User: The target is an Ig-like domain-containing protein from Teleostei, and the sequence may be one domain of it.
Target: MTPSICFLLCWLALPLQGLEIFNPEEVEYIRSNATATVGGSVTLGCGTVAPTIYIWGFTKPGTDNNVAVAHNYGLGPKVQAQFGSLGRIQLQENSSALVIEELQKDAAGMYTCQALFDTDEGARITFYFTRLEVEDN
Starting nanobody, numbered straight along the chain: EVQLVESGGGLVQTGDSLRLSCAASGSSFGFTIMAWFRQAPGKQRELVARVIGGGRTRYADFAKVRFTISRDTAKQTVYLQMSSLRPEDTAVYYCAVLAFLDKYWGQGTQVTVSS

Structure prediction before any mutation:
């Protein structure tokens, strides 16, 4: 028995919890990295095709607490009110991307976007995980 | 903490109607998908209907004509209106929701349709 088995399974399992609900025809996971500077700007993608619904969450490094950042349930994009510590969050009417301007050092961490597509052929979900590093100027 | 409160099940006769309700609370992400599943004795749990946050619905083939799913966004409550019930609709009906990465199931409500 080794810690490596538990570590690998725990790491892979945490972002995958709850994915079997509603039996989507396809679930996809996309991982990426981004780097930006304090005071600068970054655009974090949630695919190139507008989903039916998107939800952005943020996890601070060293924690497992995922905090709601922004969403669009089909009624237009909305920013959650709790984010001065990340920077100035911007959303666009026809995009699922999360834009953060005037970046703060504390904006470093894991950004997760759930993109749900509900089509006549069935539903599918893509999760975008972006690790953001924020460097000093 | 996510909580689901189901109601509306019971014993009815063939041809009757029932309305199931499930009130969901406790997620700052809201609920992307709200759905009803059912499980008859000896069978696998199966989707009845689902609704997503924008209001789009999807039904299993057996439910398309006789059942209607709807959502009250202000109350975060999903409903299943069941009409023209038949004995084969006898099952435990479960509310299910997706809150971001996590799914949650209600405890289920029994629907029994007698001949």
């Amino acid at each position: 028995m080794t810690p490596s088995i538990c570590f690998l399974l725990c790491w892979l399992a945490l972002p995958l919890q709850g994915l079997e609900i509603f039996n989507p025809e396809e679930v996809e996971y996309i991982r990426s990295n981004a780097t930006a500077t304090v005071g600068g700007s970054v655009t974090l993608g949630c695919g190139t095709v507008a989903p039916t619904i998107y939800i952005w969450g943020f996890t601070k490094p060293g924690t497992d607490n995922n905090v709601a950042v922004a969403h669009n349930y089909g009624l237009g994009p909305k920013v959650q009110a709790q984010f001065g510590s990340l920077g100035r969050i911007q959303l666009q009417e026809n995009s699922s991307a999360l834009v953060i301007e005037e970046l703060q050092k504390d904006a470093a961490g894991m950004y997760t976007c759930q993109a749900l597509f509900d089509t006549d052929e069935g539903a599918r979900i893509t999760f975008y995980f972006t690790r953001l590093e924020v460097e000093d100027n | 903490e996510v909580q689901l409160v189901e109601s509306g099940g019971g014993l009815v006769q063939t041809g009757d109607s029932l309305r199931l309700s499930c009130a969901a609370s406790g997620s700052s992400f809201g609920f992307t998908i709200m759905a009803w599943f059912r499980q008859a004795p000896g069978k696998q749990r199966e989707l009845v209907a689902r609704v997503i946050g924008g209001g789009r619905t999807r039904y299993a083939d057996f439910a398309k004509v006789r059942f209607t799913i709807s959502r009250d966004t202000a109350k975060q409550t999903v409903y299943l209106q069941m009409s023209s019930l038949r004995p084969e609709d006898t099952a435990v009906y479960y509310c299910a929701v997706l809150a971001f990465l996590d799914k949650y199931w209600g405890q289920g409500t029994q629907v029994t349709v007698s001949s």
Every structure and binding outcome discussed here comes out of a model; none has been measured. Take G30A in CDR1 together with Y104S in CDR3: would the pair be a gain or a loss for binding to the target?

Reply: A loss, and a large one, is predicted, so the parent sequence stays as it is. In the parent, G30 only grazes the target's Y73, and Y104 has no lasting contact with the target. The model finds no trustworthy placement for the variant, so there are no new contacts to read. The old ones are too slight to explain the size of the drop, and the two mutations aren't separated.

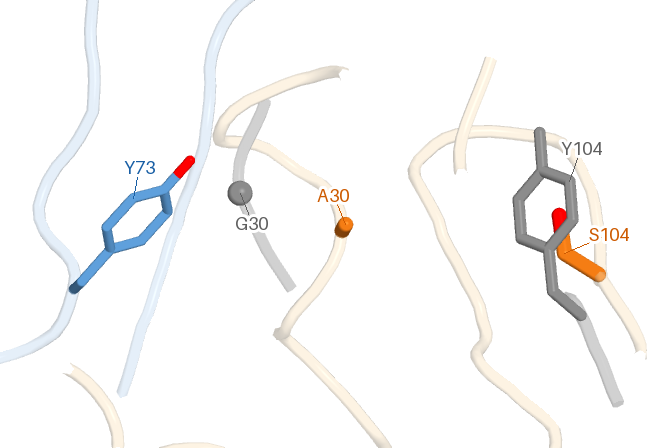
Close-up of G30A and Y104S with the target's Y73; old side chains are gray, new ones orange and target residues blue. Dashes in these pictures mark polar contacts in a single prediction; the text goes by what most predictions agree on, which may be fewer bonds.

User: Now F29W in CDR1, G53S in CDR2 and F100K in CDR3. Is binding to the target preserved, improved, or reduced?

Reply: Reduced, by a wide margin, in the predictions; the parent sequence is kept. F29 rests against the target's N66, G53 lightly touches I53 and Y73, and F100 lies against Q114. With all three changed, the modelled complex has no dependable pose. F100K may contribute, since it trades an aromatic ring for a charged, flexible chain, but F29W and G53S could matter as much.

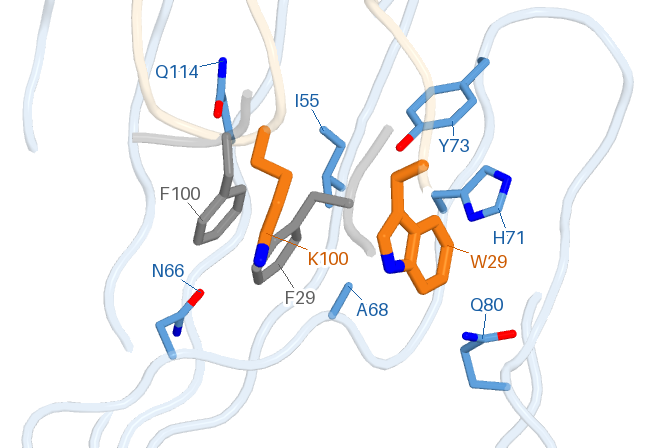
Close-up of F29W and F100K, with target residues I55, N66, A68, H71, Y73, Q80 and Q114.

User: How does the variant with F31P in CDR1 plus F100W and K103Y in CDR3 compare with the parent sequence?

Reply: It probably matches the parent, which is therefore not replaced. P31 has the same faint touch on the target's Y73 as F31 had. W100 keeps the contact with Q114, adds I55 and T112, and gains a hydrogen bond from its own backbone to Q114. At 103, lysine's packing on I21 becomes tyrosine's packing on F22. Tryptophan's larger surface plausibly explains its wider contact, yet the set as a whole earns no predicted advantage.

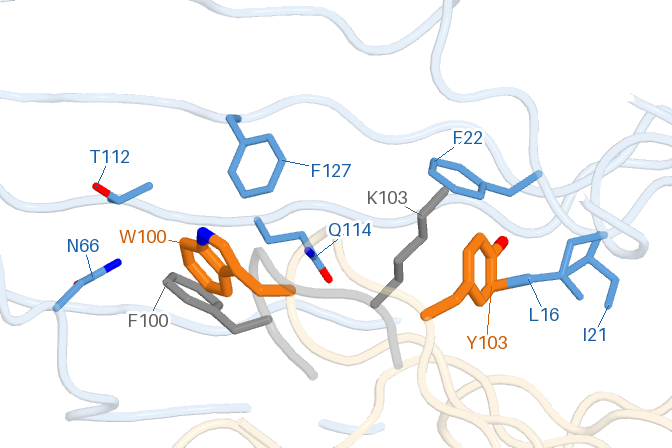
Close-up of F100W and K103Y, with target residues L16, I21, F22, N66, T112, Q114 and F127.

User: Label this variant as gain, loss, or neutral with respect to binding: F29E and T32L in CDR1, L98R in CDR3.

Reply: Neutral, as predicted, so the parent sequence carries on unchanged. E29 still lies against the target's N66. L32 keeps I53 and L116 and adds I55 and I125, as a larger nonpolar side chain might. R98 gives up L98's contact with F22 and packs on I125 instead. The binder also shifts on the target, and R56 no longer packs on D118. Gains and losses may roughly cancel.

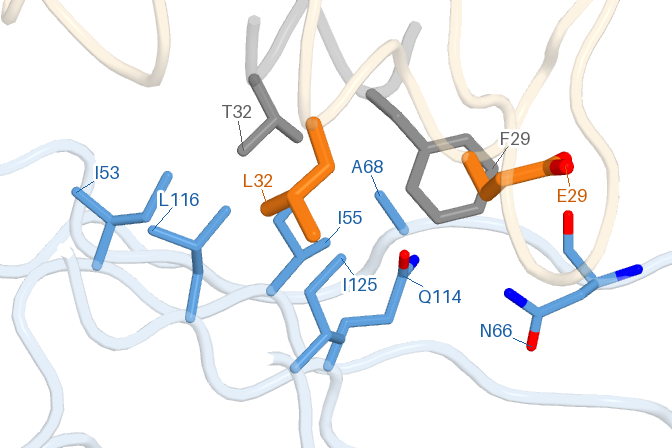
Close-up of T32L and F29E, with target residues I53, I55, N66, A68, Q114, L116 and I125.

User: Relative to the parent sequence, is the variant with R50F in CDR2 and L98N in CDR3 a tighter or a looser binder of the target?

Reply: Looser, and far so, by prediction; the parent is retained. R50 forms a salt bridge with the target's D118, while L98 packs on F22. Phenylalanine has no charge to offer D118, and asparagine swaps a greasy side chain for a polar one. No reliable pose emerges. Losing the charge pair is the likelier reason, because L98R was tolerated in the previous variant, but the pair was never split.

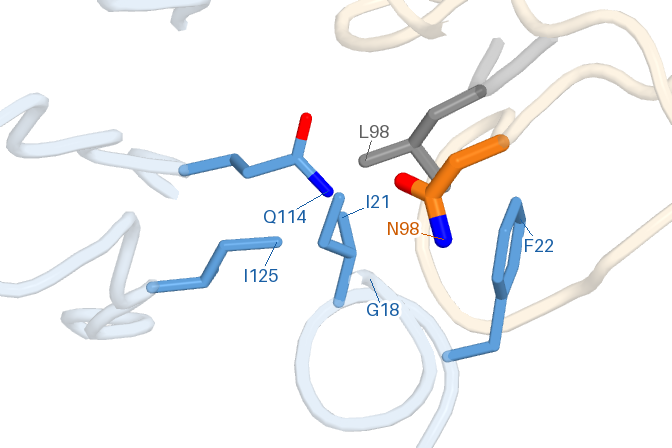
Close-up of L98N, with target residues G18, I21, F22, Q114 and I125.

User: Staying in CDR2, would R50M with R56H be a gain or a loss?

Reply: A loss, again predicted to be large, and the parent sequence remains. Both arginines form salt bridges with the target's D118, and R56 packs against it too. Methionine is uncharged and histidine is mostly neutral at ordinary pH, so this acidic spot probably loses much of its positive partner. The model can't place the variant with confidence, and the two mutations can't be weighed separately.

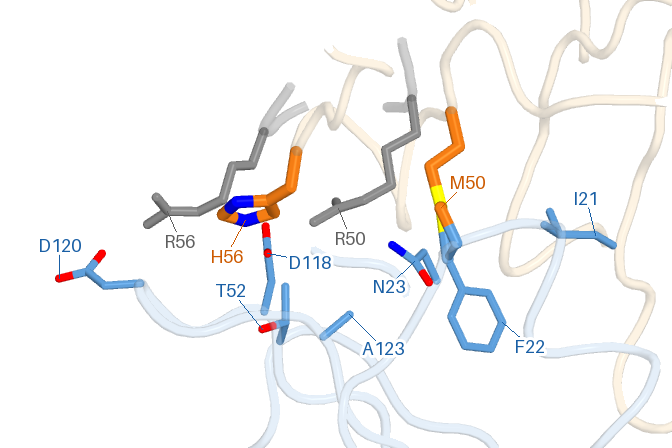
Close-up of R56H and R50M, with target residues I21, F22, N23, T52, D118, D120 and A123.

User: Is binding preserved, improved, or reduced following G30D in CDR1, G54E in CDR2 and L98F in CDR3?

Reply: Preserved, according to the model, so nothing is carried forward. D30 turns a faint touch on the target's Y73 into packing and a hydrogen bond. E54 keeps G54's backbone-to-backbone hydrogen bond with Y73 and adds packing on Y73 and L75. F98 leaves F22 for I125 and F127 as the pose shifts. The extra contacts don't explain why there is no predicted gain.

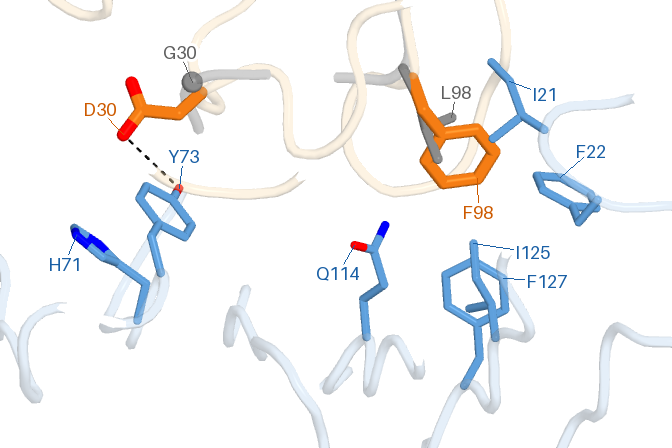
Close-up of L98F and G30D, with target residues I21, F22, H71, Y73, Q114, I125 and F127.

User: Evaluate F31A in CDR1 with K103F in CDR3 against the parent sequence.

Reply: It probably underperforms the parent, which stays in place. A31 loses even F31's light touch on the target's Y73. F103 keeps lysine's packing on I21 and adds Q17. The whole binder moves, however: F29 comes off N66, T32 off I53 and I33 off L116, while I33 picks up Y73 and F37 reaches E20 and I21. The lost CDR1 contacts may outweigh the new ones, though which mutation drives the shift is unclear.

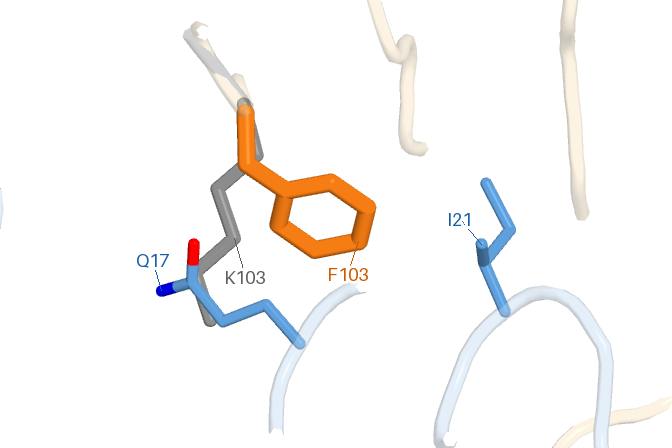
Close-up of K103F, with the old binder laid onto the new pose, and target residues Q17 and I21.

User: Label R56S in CDR2 with F100W in CDR3: gain, loss, or neutral?

Reply: A predicted gain, and this variant becomes the new parent sequence. S56 gives up the salt bridge with the target's D118 but keeps packing there and adds a hydrogen bond. W100 extends F100's contact with Q114 to I55 and T112, and its backbone hydrogen-bonds to Q114. R58 loses its own salt bridge with D118, so charge isn't the source of the gain. Tryptophan's broad surface is a plausible one, although F100W was neutral alongside F31P and K103Y.

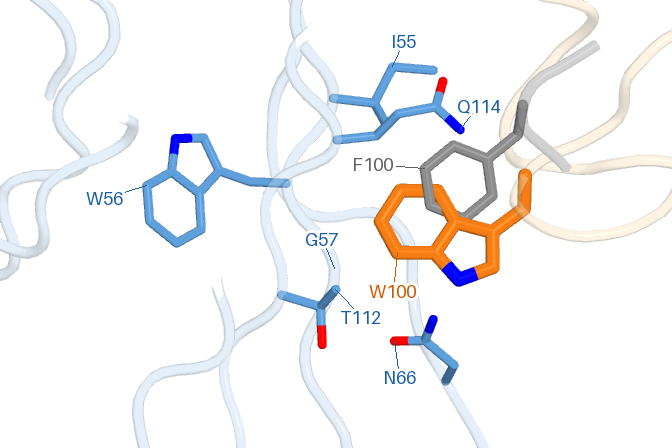
Close-up of F100W, with target residues I55, W56, G57, N66, T112 and Q114.

User: On that new parent, G30L and T32S in CDR1 and L101Y in CDR3: tighter or looser?

Reply: Tighter, the model predicts, so all three mutations are carried forward. G30 barely meets the target's Y73, whereas L30 packs on I55, A68 and H71. S32 drops T32's packing on I53 and I55 but keeps the hydrogen bond to Q114. Y101 holds L101's place against F127. F29 loses its contacts with I55, G57 and N66, while R58 regains its salt bridge with D118. Leucine's new nonpolar contact may well help, but no variant isolates it.

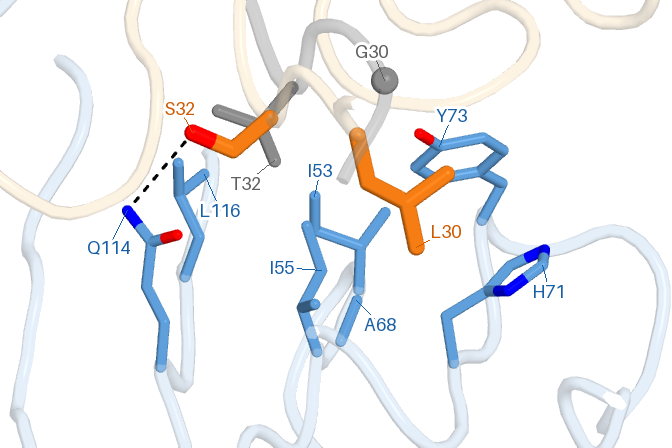
Close-up of T32S and G30L, with target residues I53, I55, A68, H71, Y73, Q114 and L116.

User: Would L30I in CDR1 with K103H in CDR3 be a gain or a loss?

Reply: A loss, predicted to be large; the parent sequence keeps L30 and K103. I30 still packs on the target's A68 and H71 but exchanges I55 for Y73. In this parent, K103 makes a salt bridge with E20 and packs on F22; H103 has only G18. Giving up a firm positive charge beside E20 is a reasonable suspect, with the caveat that L30I came along with it.

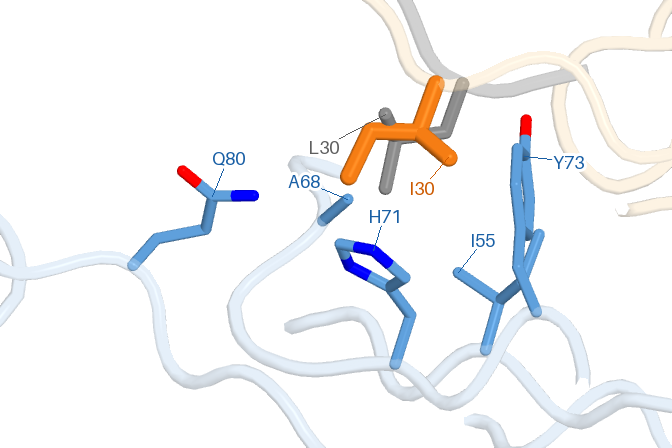
Close-up of L30I, with target residues I55, A68, H71, Y73 and Q80.

User: Is binding preserved, improved, or reduced by R50M in CDR2 plus A96T and W100Y in CDR3?

Reply: Greatly reduced, by prediction, leaving the parent as it was. R50 has a salt bridge with the target's D118, packs on I21 and hydrogen-bonds to I21's backbone. A96 only brushes I21. W100 covers I55, W56, G57, N66, A68, T112 and Q114, with hydrogen bonds at N66 and Q114. No trustworthy pose survives. Methionine can't replace arginine's charge, which fits the earlier losses with R50 changed, but the smaller tyrosine and A96T may also contribute.

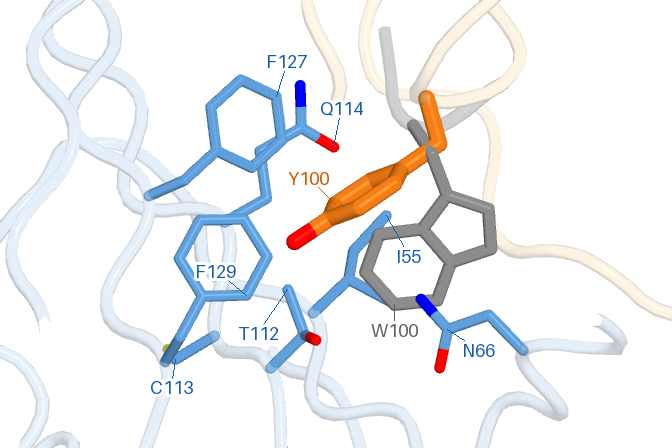
Close-up of W100Y, laid onto the earlier design's pose, with target residues I55, N66, T112, C113, Q114, F127 and F129.

User: How does L30D in CDR1 with Y101F in CDR3 compare with the parent sequence?

Reply: It probably underperforms by a wide margin, so the parent sequence holds. L30 packs on the target's I55, A68 and H71, and Y101 on F127. The model gives the variant no dependable placement. A charged aspartate is a poor stand-in for leucine beside I55 and A68, which may be the main problem. Aspartate at 30 was neutral earlier, but there it replaced glycine. Y101F's share is unknown.

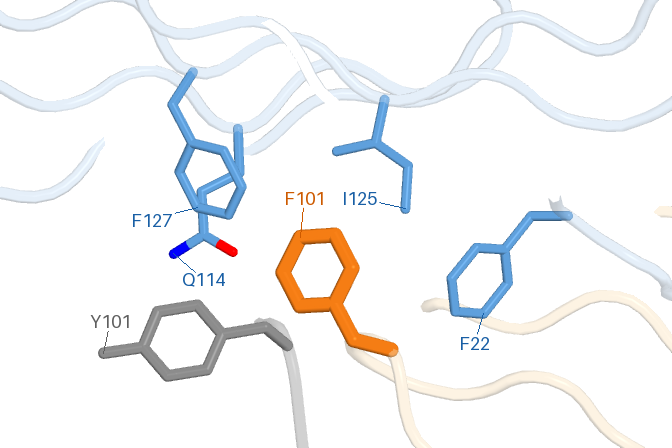
Close-up of Y101F, with target residues F22, Q114, I125 and F127.

User: Label F31P in CDR1 with G54A in CDR2 as gain, loss, or neutral.

Reply: Gain, in the predictions, and both mutations enter the parent sequence. P31 keeps the hydrogen bond that F31's backbone makes to the target's Y73. A54 keeps G54's backbone-to-backbone hydrogen bond with Y73 and adds packing on Y73 and L75. Alanine's small nonpolar side chain may add contact at little cost, though glutamate gained the same packing in an earlier, neutral set.

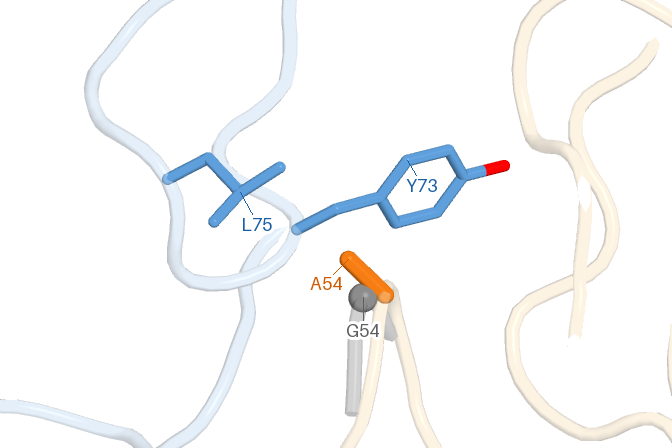
Close-up of G54A, with target residues Y73 and L75.

User: And W100I with Y101N, both in CDR3: tighter or looser than this parent?

Reply: Looser, the model expects, so W100 and Y101 stay. W100 packs on the target's I55, W56, G57, N66, A68 and Q114 and hydrogen-bonds to N66's backbone; I100 retains only I55. Y101 packs on F127 and F129, while N101 just grazes L8 and N66. The pose shifts, and K103 loses its salt bridge with E20. Replacing two large aromatics with smaller side chains probably costs contact area, with the blame shared between them.

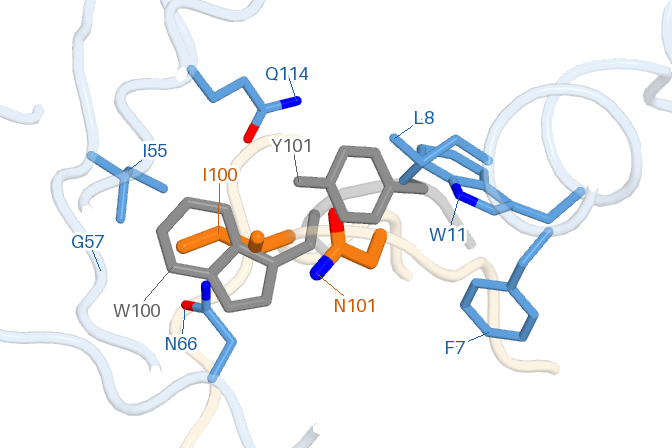
Close-up of W100I and Y101N, with target residues F7, L8, W11, I55, G57, N66 and Q114.

User: Which sequence is the overall best?

Reply: The parent carrying G30L, F31P, T32S, G54A, R56S, F100W and L101Y, predicted to be far better than the starting nanobody.
Final design: EVQLVESGGGLVQTGDSLRLSCAASGSSFLPSIMAWFRQAPGKQRELVARVIGAGSTRYADFAKVRFTISRDTAKQTVYLQMSSLRPEDTAVYYCAVLAWYDKYWGQGTQVTVSS

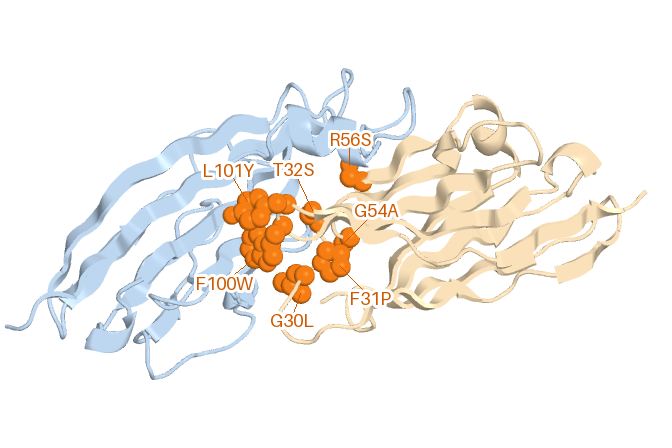
The whole final complex, with the target pale blue, the binder pale orange and the side chains that differ from the start shown as orange spheres.

User: So what does this target want from a binder?

Reply: The predictions favor positive charge facing the target's acidic D118 and D120. R50 and R58 supply it, and every variant that replaced R50 fell far behind, always with other mutations present. Position 56 can be a small polar serine that still hydrogen-bonds to D118.

In CDR3, they favor a broad aromatic at 100, where tryptophan spans I55 to Q114; lysine, tyrosine and isoleucine all appeared in losing sets. Tyrosine at 101 suits F127 and F129, and K103 suits E20. Position 98 looks more forgiving: leucine, phenylalanine and arginine are all compatible with similar predicted binding.

In CDR1, leucine at 30 suits the patch of I55, A68 and H71, serine at 32 keeps Q114, and proline at 31 is accepted. In CDR2, a small alanine at 54 keeps the backbone pairing with Y73.

What to avoid is removing R50's charge, shrinking W100, or putting aspartate in place of L30. Because mutations came in groups, each of these is a likely lesson, not a proven one.